User: The target is DhaM, the phosphoryl donor subunit of dihydroxyacetone kinase from Macrococcus armenti: MEILIVSHSEDVAKGTKVLLEQMAKDVVVKTTGGINGEIGTSIDDIIEMFDSVEGEAICFYDIGSSKMNIEMALEMNDYSNIHIAHYPVLEGAFLASVESILGKNTDEIFESLAQNFKEKIK

The starting design is a 66-residue minibinder: SNSAEEAIEKVISEFAKQLRALIESLKAASEAGDEEGEREYTGKLLEALSELAARIRKIWEEIENQ

The two are predicted to dock like this:
Amino acid sequence: MEILIVSHSEDVAKGTKVLLEQMAKDVVVKTTGGINGEIGTSIDDIIEMFDSVEGEAICFYDIGSSKMNIEMALEMNDYSNIHIAHYPVLEGAFLASVESILGKNTDEIFESLAQNFKEKIK
Amino acid sequence: SNSAEEAIEKVISEFAKQLRALIESLKAASEAGDEEGEREYTGKLLEALSELAARIRKIWEEIENQ
């Protein structure tokens, strides 16, 4: 199971990845964020990241514009194996990474996220 | 960017021992089927993470304001 981070900020994407890799070393974390060092998200980069996923994935995002670009990418291809999490990107991805190392599946992880965080307003 | 990454890594290192100990306790509870322990250690883990996350978000805010 893989953790995906989509952010409008390269720093947010990279900083989140650094935390996850230091605390949950065996987890696969993929990130995309920023456009040539500027704020934004690239739909083509999101699609490339989604196409690279092997098996199931949980995708986190930071803000509404990142969510909109994810939704556009989902409309362009079939990604039924990628589950979008509407929870805080840093805390949510951390918990998901830890529980993935414990061997929990996507359903169990989403149950845990719902128990511990308030769902973002979609 | 390199200084932002260094600042984040330094903050993470301050919490690393505590977080790793909590992750190990959570793993042990999970392997034992101790659902009460899993909830307890998950709560403690997320409490420590909340403080760490606030520190990291402050670094991100400072970068955006420069």

Where does it sit?

Advisor: Its two helices cover a largely helical, hydrophobic patch that includes the target's V18, L19, M23, L90, F94, V98 and L102. Salt bridges join binder R57 to target E91 and binder E38 to target K104. Every structure and binding outcome here comes from computation rather than experiment.

User: Are T to Y at position 42, L to W at position 49 and W to I at position 60 together deleterious to binding?

Advisor: Yes, severely so in the prediction. On the binder's second helix, T42 grazes target L95 and N116, L49 meets target E91 and F94, and W60 covers target D11, V12, G15 and L90. The mutant cannot be placed reliably, so no single mutation can be blamed. The starting design remains the parent, the best so far and the base for further mutations.

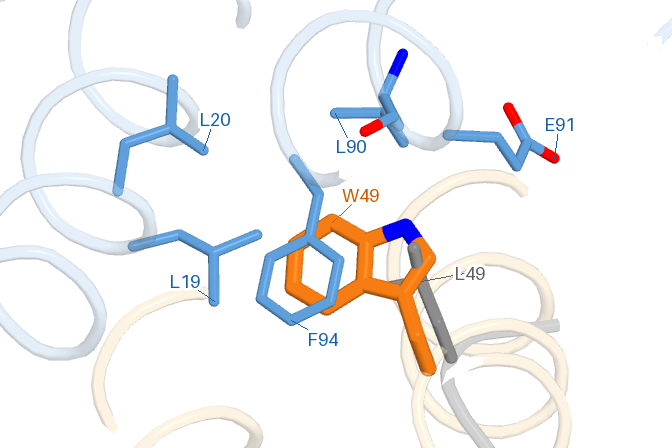
L to W at position 49 near target L90, E91 and F94, with the old side chain gray, the new one orange and target residues blue. The close-ups each come from a single predicted structure, whose polar contacts are dashed; the text counts only contacts that most of the models share.

User: How does predicted affinity change with L to W at position 52?

Advisor: It falls steeply, and the parent stays. Binder L52 only brushes target L19, and with tryptophan the model finds no trustworthy arrangement. The large ring may simply not fit.

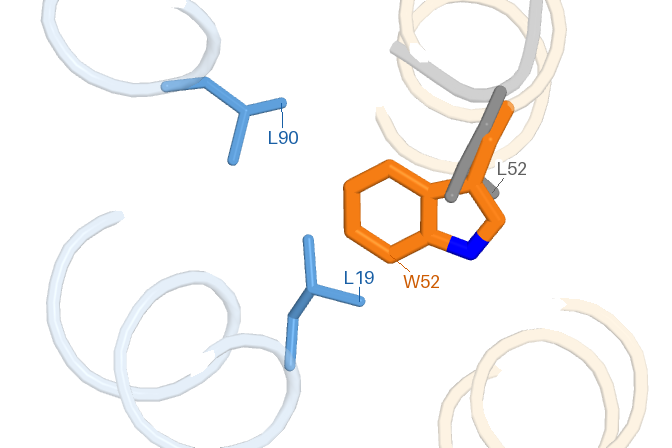
L to W at position 52, with target L19 and L90.

User: Is R to L at position 57 a gain-of-affinity substitution?

Advisor: No, it greatly reduces predicted affinity and is dropped. The salt bridge to target E91 disappears, and leucine finds no lasting partner. Binder A53 also leaves target L90, and binder E64 loses its hydrogen bond to target H8.

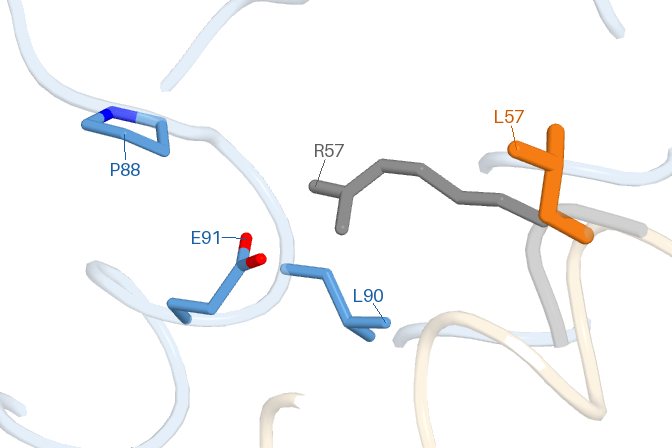
R to L at position 57, with target P88, L90 and E91.

User: Does R to V at position 57 make the binder stick better?

Advisor: No, predicted binding is much worse, so R57 stays. Valine likewise forfeits the salt bridge and binder A53's contact with target L90. Both results suggest that reaching target E91 takes a long, positive side chain.

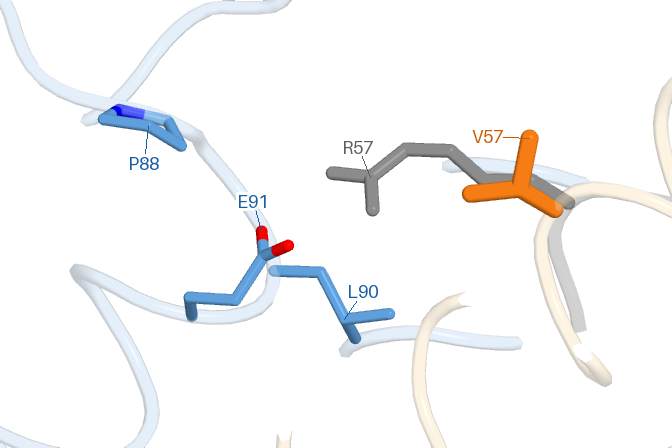
R to V at position 57, with target P88, L90 and E91.

User: With E to M at position 5 and A to K at position 16, would the binder lose grip?

Advisor: No, its predicted grip tightens, and this mutant becomes the parent. On the first helix, E5 has no stable partner, whereas methionine lies across target K14, G15 and V18. Binder K16 rests against target M23, which alanine only skims. Both plausibly bury more surface, but their shares cannot be separated.

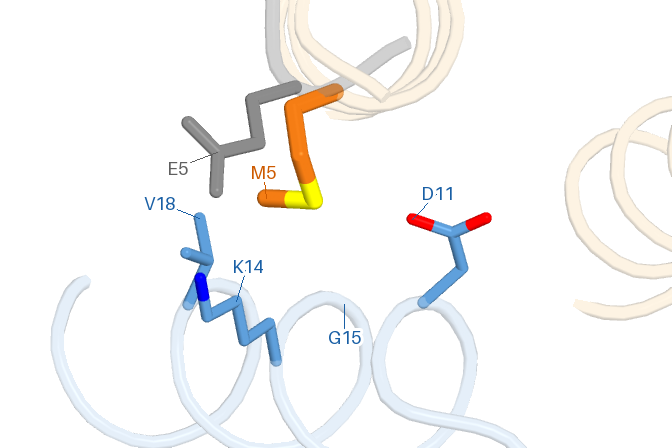
E to M at position 5, with target D11, K14, G15 and V18.

User: Would S to G at position 50 with W to Y at position 60 strengthen binding?

Advisor: No, it is predicted to weaken sharply, so the parent stands. Tyrosine hydrogen-bonds to target H8 but gives up tryptophan's contacts with target D11 and L90. Glycine, replacing a serine with no regular partner, scarcely reaches target E91 and may destabilize the second helix. Either could be responsible.

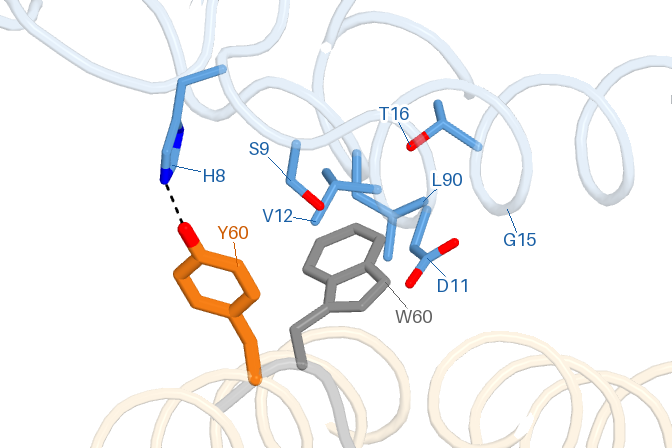
W to Y at position 60, with target H8, D11, V12 and L90.

User: Is L to F at position 49 deleterious?

Advisor: No, it is predicted to be advantageous and is carried forward. Phenylalanine keeps leucine's contacts with target E91 and F94 and extends to target L19 and L90. Its ring probably fills this hollow more completely. Binder I23 also gains contact with target F94.

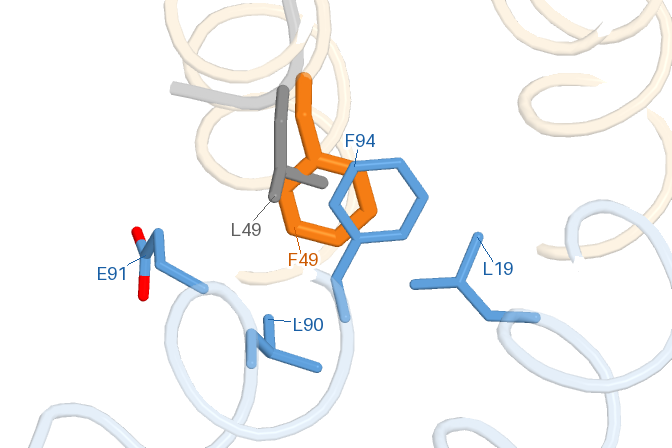
L to F at position 49, with target L19, L90, E91 and F94.

User: Describe the change in predicted affinity from R to L at position 20.

Advisor: It holds steady, so the parent keeps R20. Arginine lightly touches target Q22, M23 and K25, while leucine settles against M23. That closer contact brings no evident benefit.

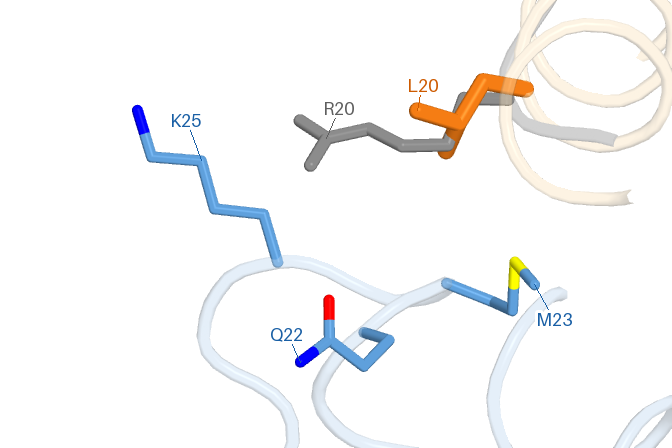
R to L at position 20, with target Q22, M23 and K25.

User: Does I to V at position 8 gain affinity?

Advisor: No, predicted affinity is essentially unchanged, and I8 stays. Either side chain only skims target G15, so removing a methyl group probably costs little.

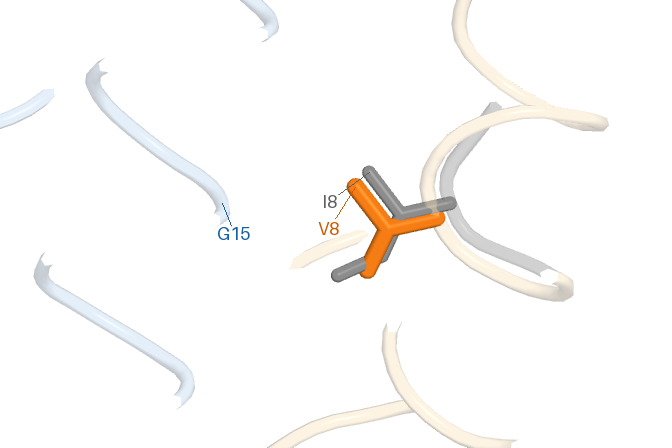
I to V at position 8, with target G15.

User: Do E to R at position 9 and Q to E at position 18 help it stick?

Advisor: No, predicted binding stays roughly where it is, and neither is kept. Arginine leans on target V18, which glutamate only grazes, while binder position 18 makes no lasting contact either way. Neither new charge forms a salt bridge with the target.

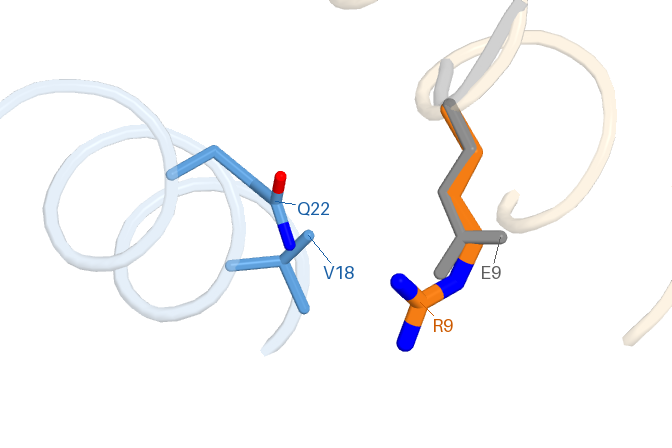
E to R at position 9, with target V18 and Q22.

User: Would K to M at position 16 loosen its grip?

Advisor: Yes, greatly, according to the model, so K16 stays. In this parent, lysine lies against target M23 and hydrogen-bonds to target Q22. Methionine touches both but loses the bond, and binder I12 slips off target V18 and Q22. Lysine's polar tip may help seat the first helix.

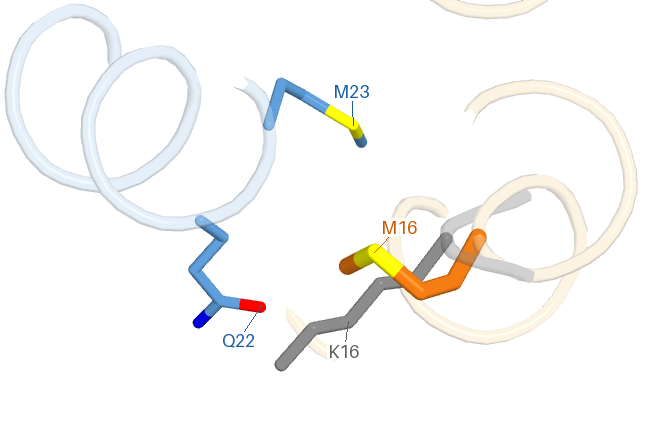
K to M at position 16, with target Q22 and M23.

User: If the binder carried E to M at position 9, R to E at position 20 and I to T at position 23, would binding get stronger?

Advisor: No, predicted binding is far weaker, and the parent is retained. Binder M9 reaches target Q22, but E20 has no stable partner. Binder I23 nestles among target M23, F94 and V98, whereas threonine just brushes V98. A smaller, polar residue probably suits that greasy spot poorly, though its effect is not isolated.

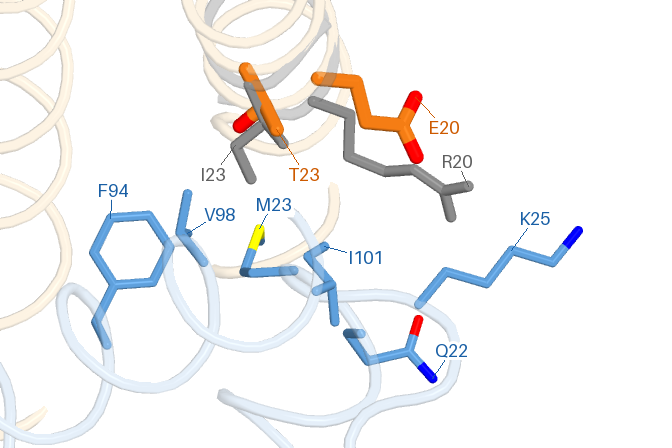
I to T at position 23 and R to E at position 20, with target Q22, M23, F94 and V98.

User: Are M to L at position 5, L to Y at position 19 and F to M at position 49 deleterious?

Advisor: Yes, the predicted loss is large, and none is kept. Binder L5 retains target K14 but loses G15 and V18. Binder Y19 adds a hydrogen bond to the backbone of target M23 and touches target F94, while binder I23 loses both residues, perhaps through crowding. Binder M49 keeps phenylalanine's partners, so the contacts say little about its role.

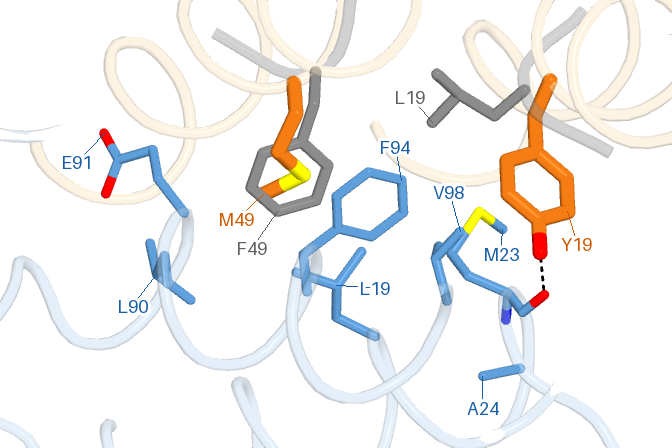
F to M at position 49 and L to Y at position 19, with target L19, M23, L90, E91 and F94.

User: What happens to predicted affinity with F to Y at position 15, S to H at position 30 and I to L at position 56?

Advisor: It rises, making this the new parent. Binder H30 rests on target L102, where serine only grazes target K104. Binder Y15 skims target M23 as phenylalanine does, and L56 touches target L19 more lightly than isoleucine. Binder E64 gains target I39. Histidine's added coverage may help, but no mutation is isolated. The bond from binder K16 to target Q22 vanishes, so it is not indispensable.

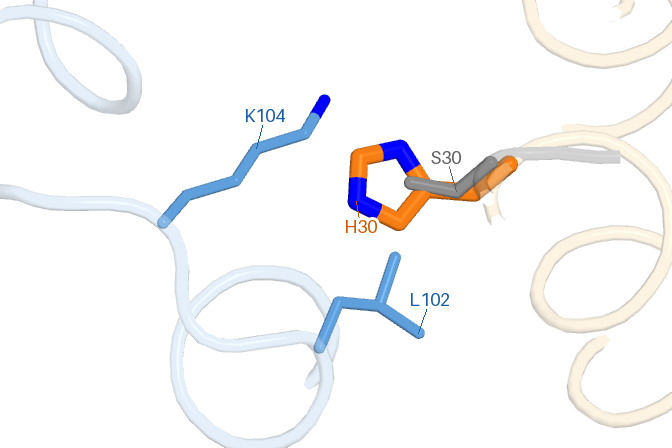
S to H at position 30, with target L102 and K104.

User: Do I to E at position 12, K to L at position 16 and L to F at position 45 improve affinity?

Advisor: No, they greatly reduce predicted affinity and are discarded. Binder E12 still meets target L19, but puts a charge against a hydrophobic side chain. Binder L16 adds target Q22 to M23, and F45 adds target L95 to F94 and V98. Meanwhile, binder M5 loses target K14 and G15.

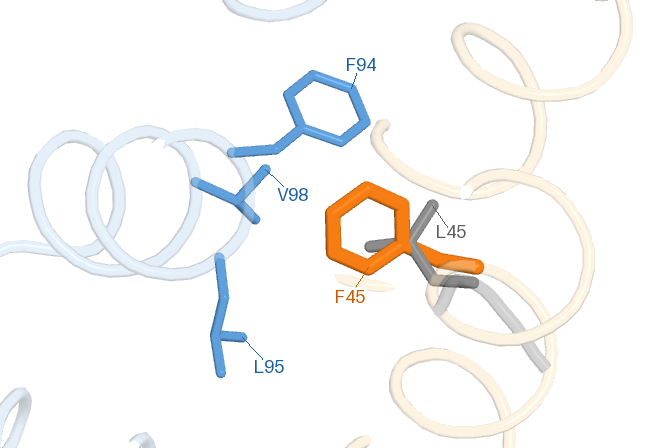
L to F at position 45, with target F94, L95 and V98.

User: Does L to F at position 45 alone make it stick better?

Advisor: No, predicted binding is worse, so L45 stays. The ring again adds target L95 to F94 and V98, so the contacts do not explain the loss; it may fit awkwardly. The drop is smaller than before, suggesting that the mutations at 12 and 16, one or both, add harm.

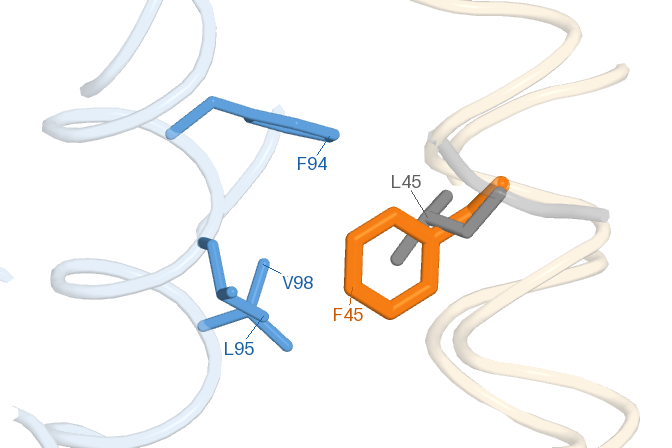
L to F at position 45, with target F94, L95 and V98.

User: Would M to K at position 5, L to S at position 19 and F to M at position 49 cost it grip?

Advisor: Yes, its predicted grip loosens greatly, and the parent is unchanged. Binder K5 abandons target K14, G15 and V18, possibly repelled by K14. Binder M49 trades target L90 for M23. Binder S19 hydrogen-bonds to the backbone of target M23, but binder K16, R20 and I23 all lose contact with that methionine. Blame cannot be apportioned.

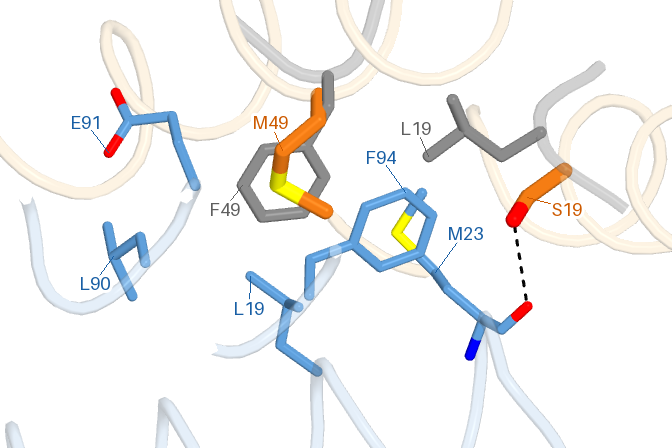
F to M at position 49 and L to S at position 19, with target L19, M23, L90, E91 and F94.

User: Would K to M at position 27 strengthen binding?

Advisor: No, predicted binding stays about the same, and K27 is retained. Both side chains lie against target L102, so lysine's hydrocarbon stem seems sufficient.

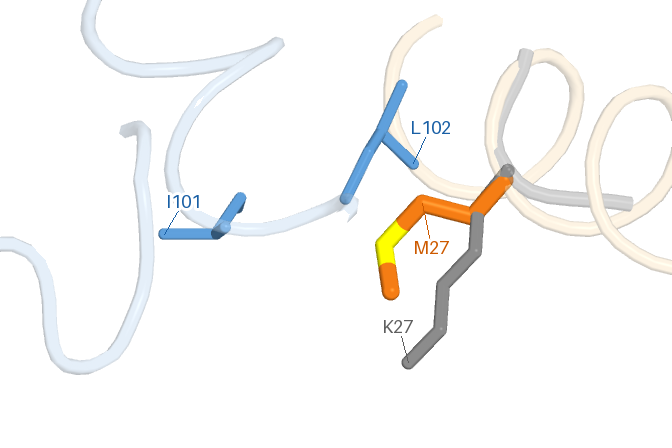
K to M at position 27, with target I101 and L102.

User: Which design is best overall?

Advisor: The parent carrying M5, Y15, K16, H30, F49 and L56 is predicted to bind far better than the start, with a confidently modelled interface: SNSAMEAIEKVISEYKKQLRALIESLKAAHEAGDEEGEREYTGKLLEAFSELAARLRKIWEEIENQ

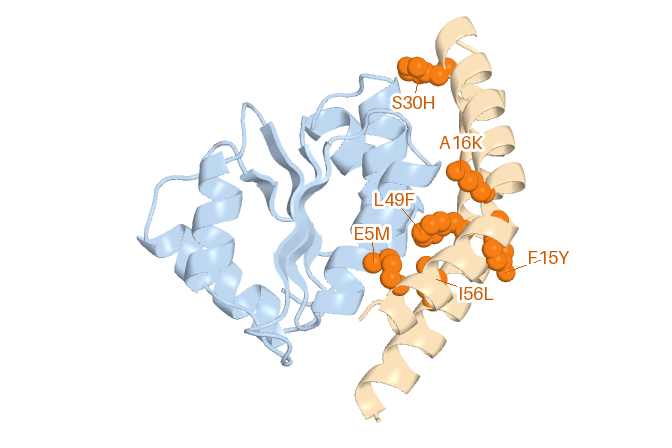
The whole final complex, target pale blue and binder pale orange, with side chains that differ from the start as orange spheres.

User: What does this target want from a binder?

Advisor: The predictions favor a closely fitted hydrophobic center. That means phenylalanine at binder position 49 against target L19, L90, E91 and F94, and leucine at 45 against target F94 and V98. They also favor a long, positive arginine at 57 for target E91, and lysine over methionine at 16 beside target Q22 and M23.

With less certainty, since these change only in groups, they favor methionine at binder position 5 over target K14, G15 and V18, aliphatic residues at 12, 19 and 23, histidine at 30 on target L102, and tryptophan at 60 over target D11, V12 and L90. Binder positions 8, 20 and 27 tolerate the single substitutions tried.

They disfavor tryptophan at binder position 52, phenylalanine at 45, uncharged aliphatic residues at 57 and, tentatively, polar replacements at 12, 19 and 23. An extra contact or hydrogen bond does not by itself mean better predicted binding.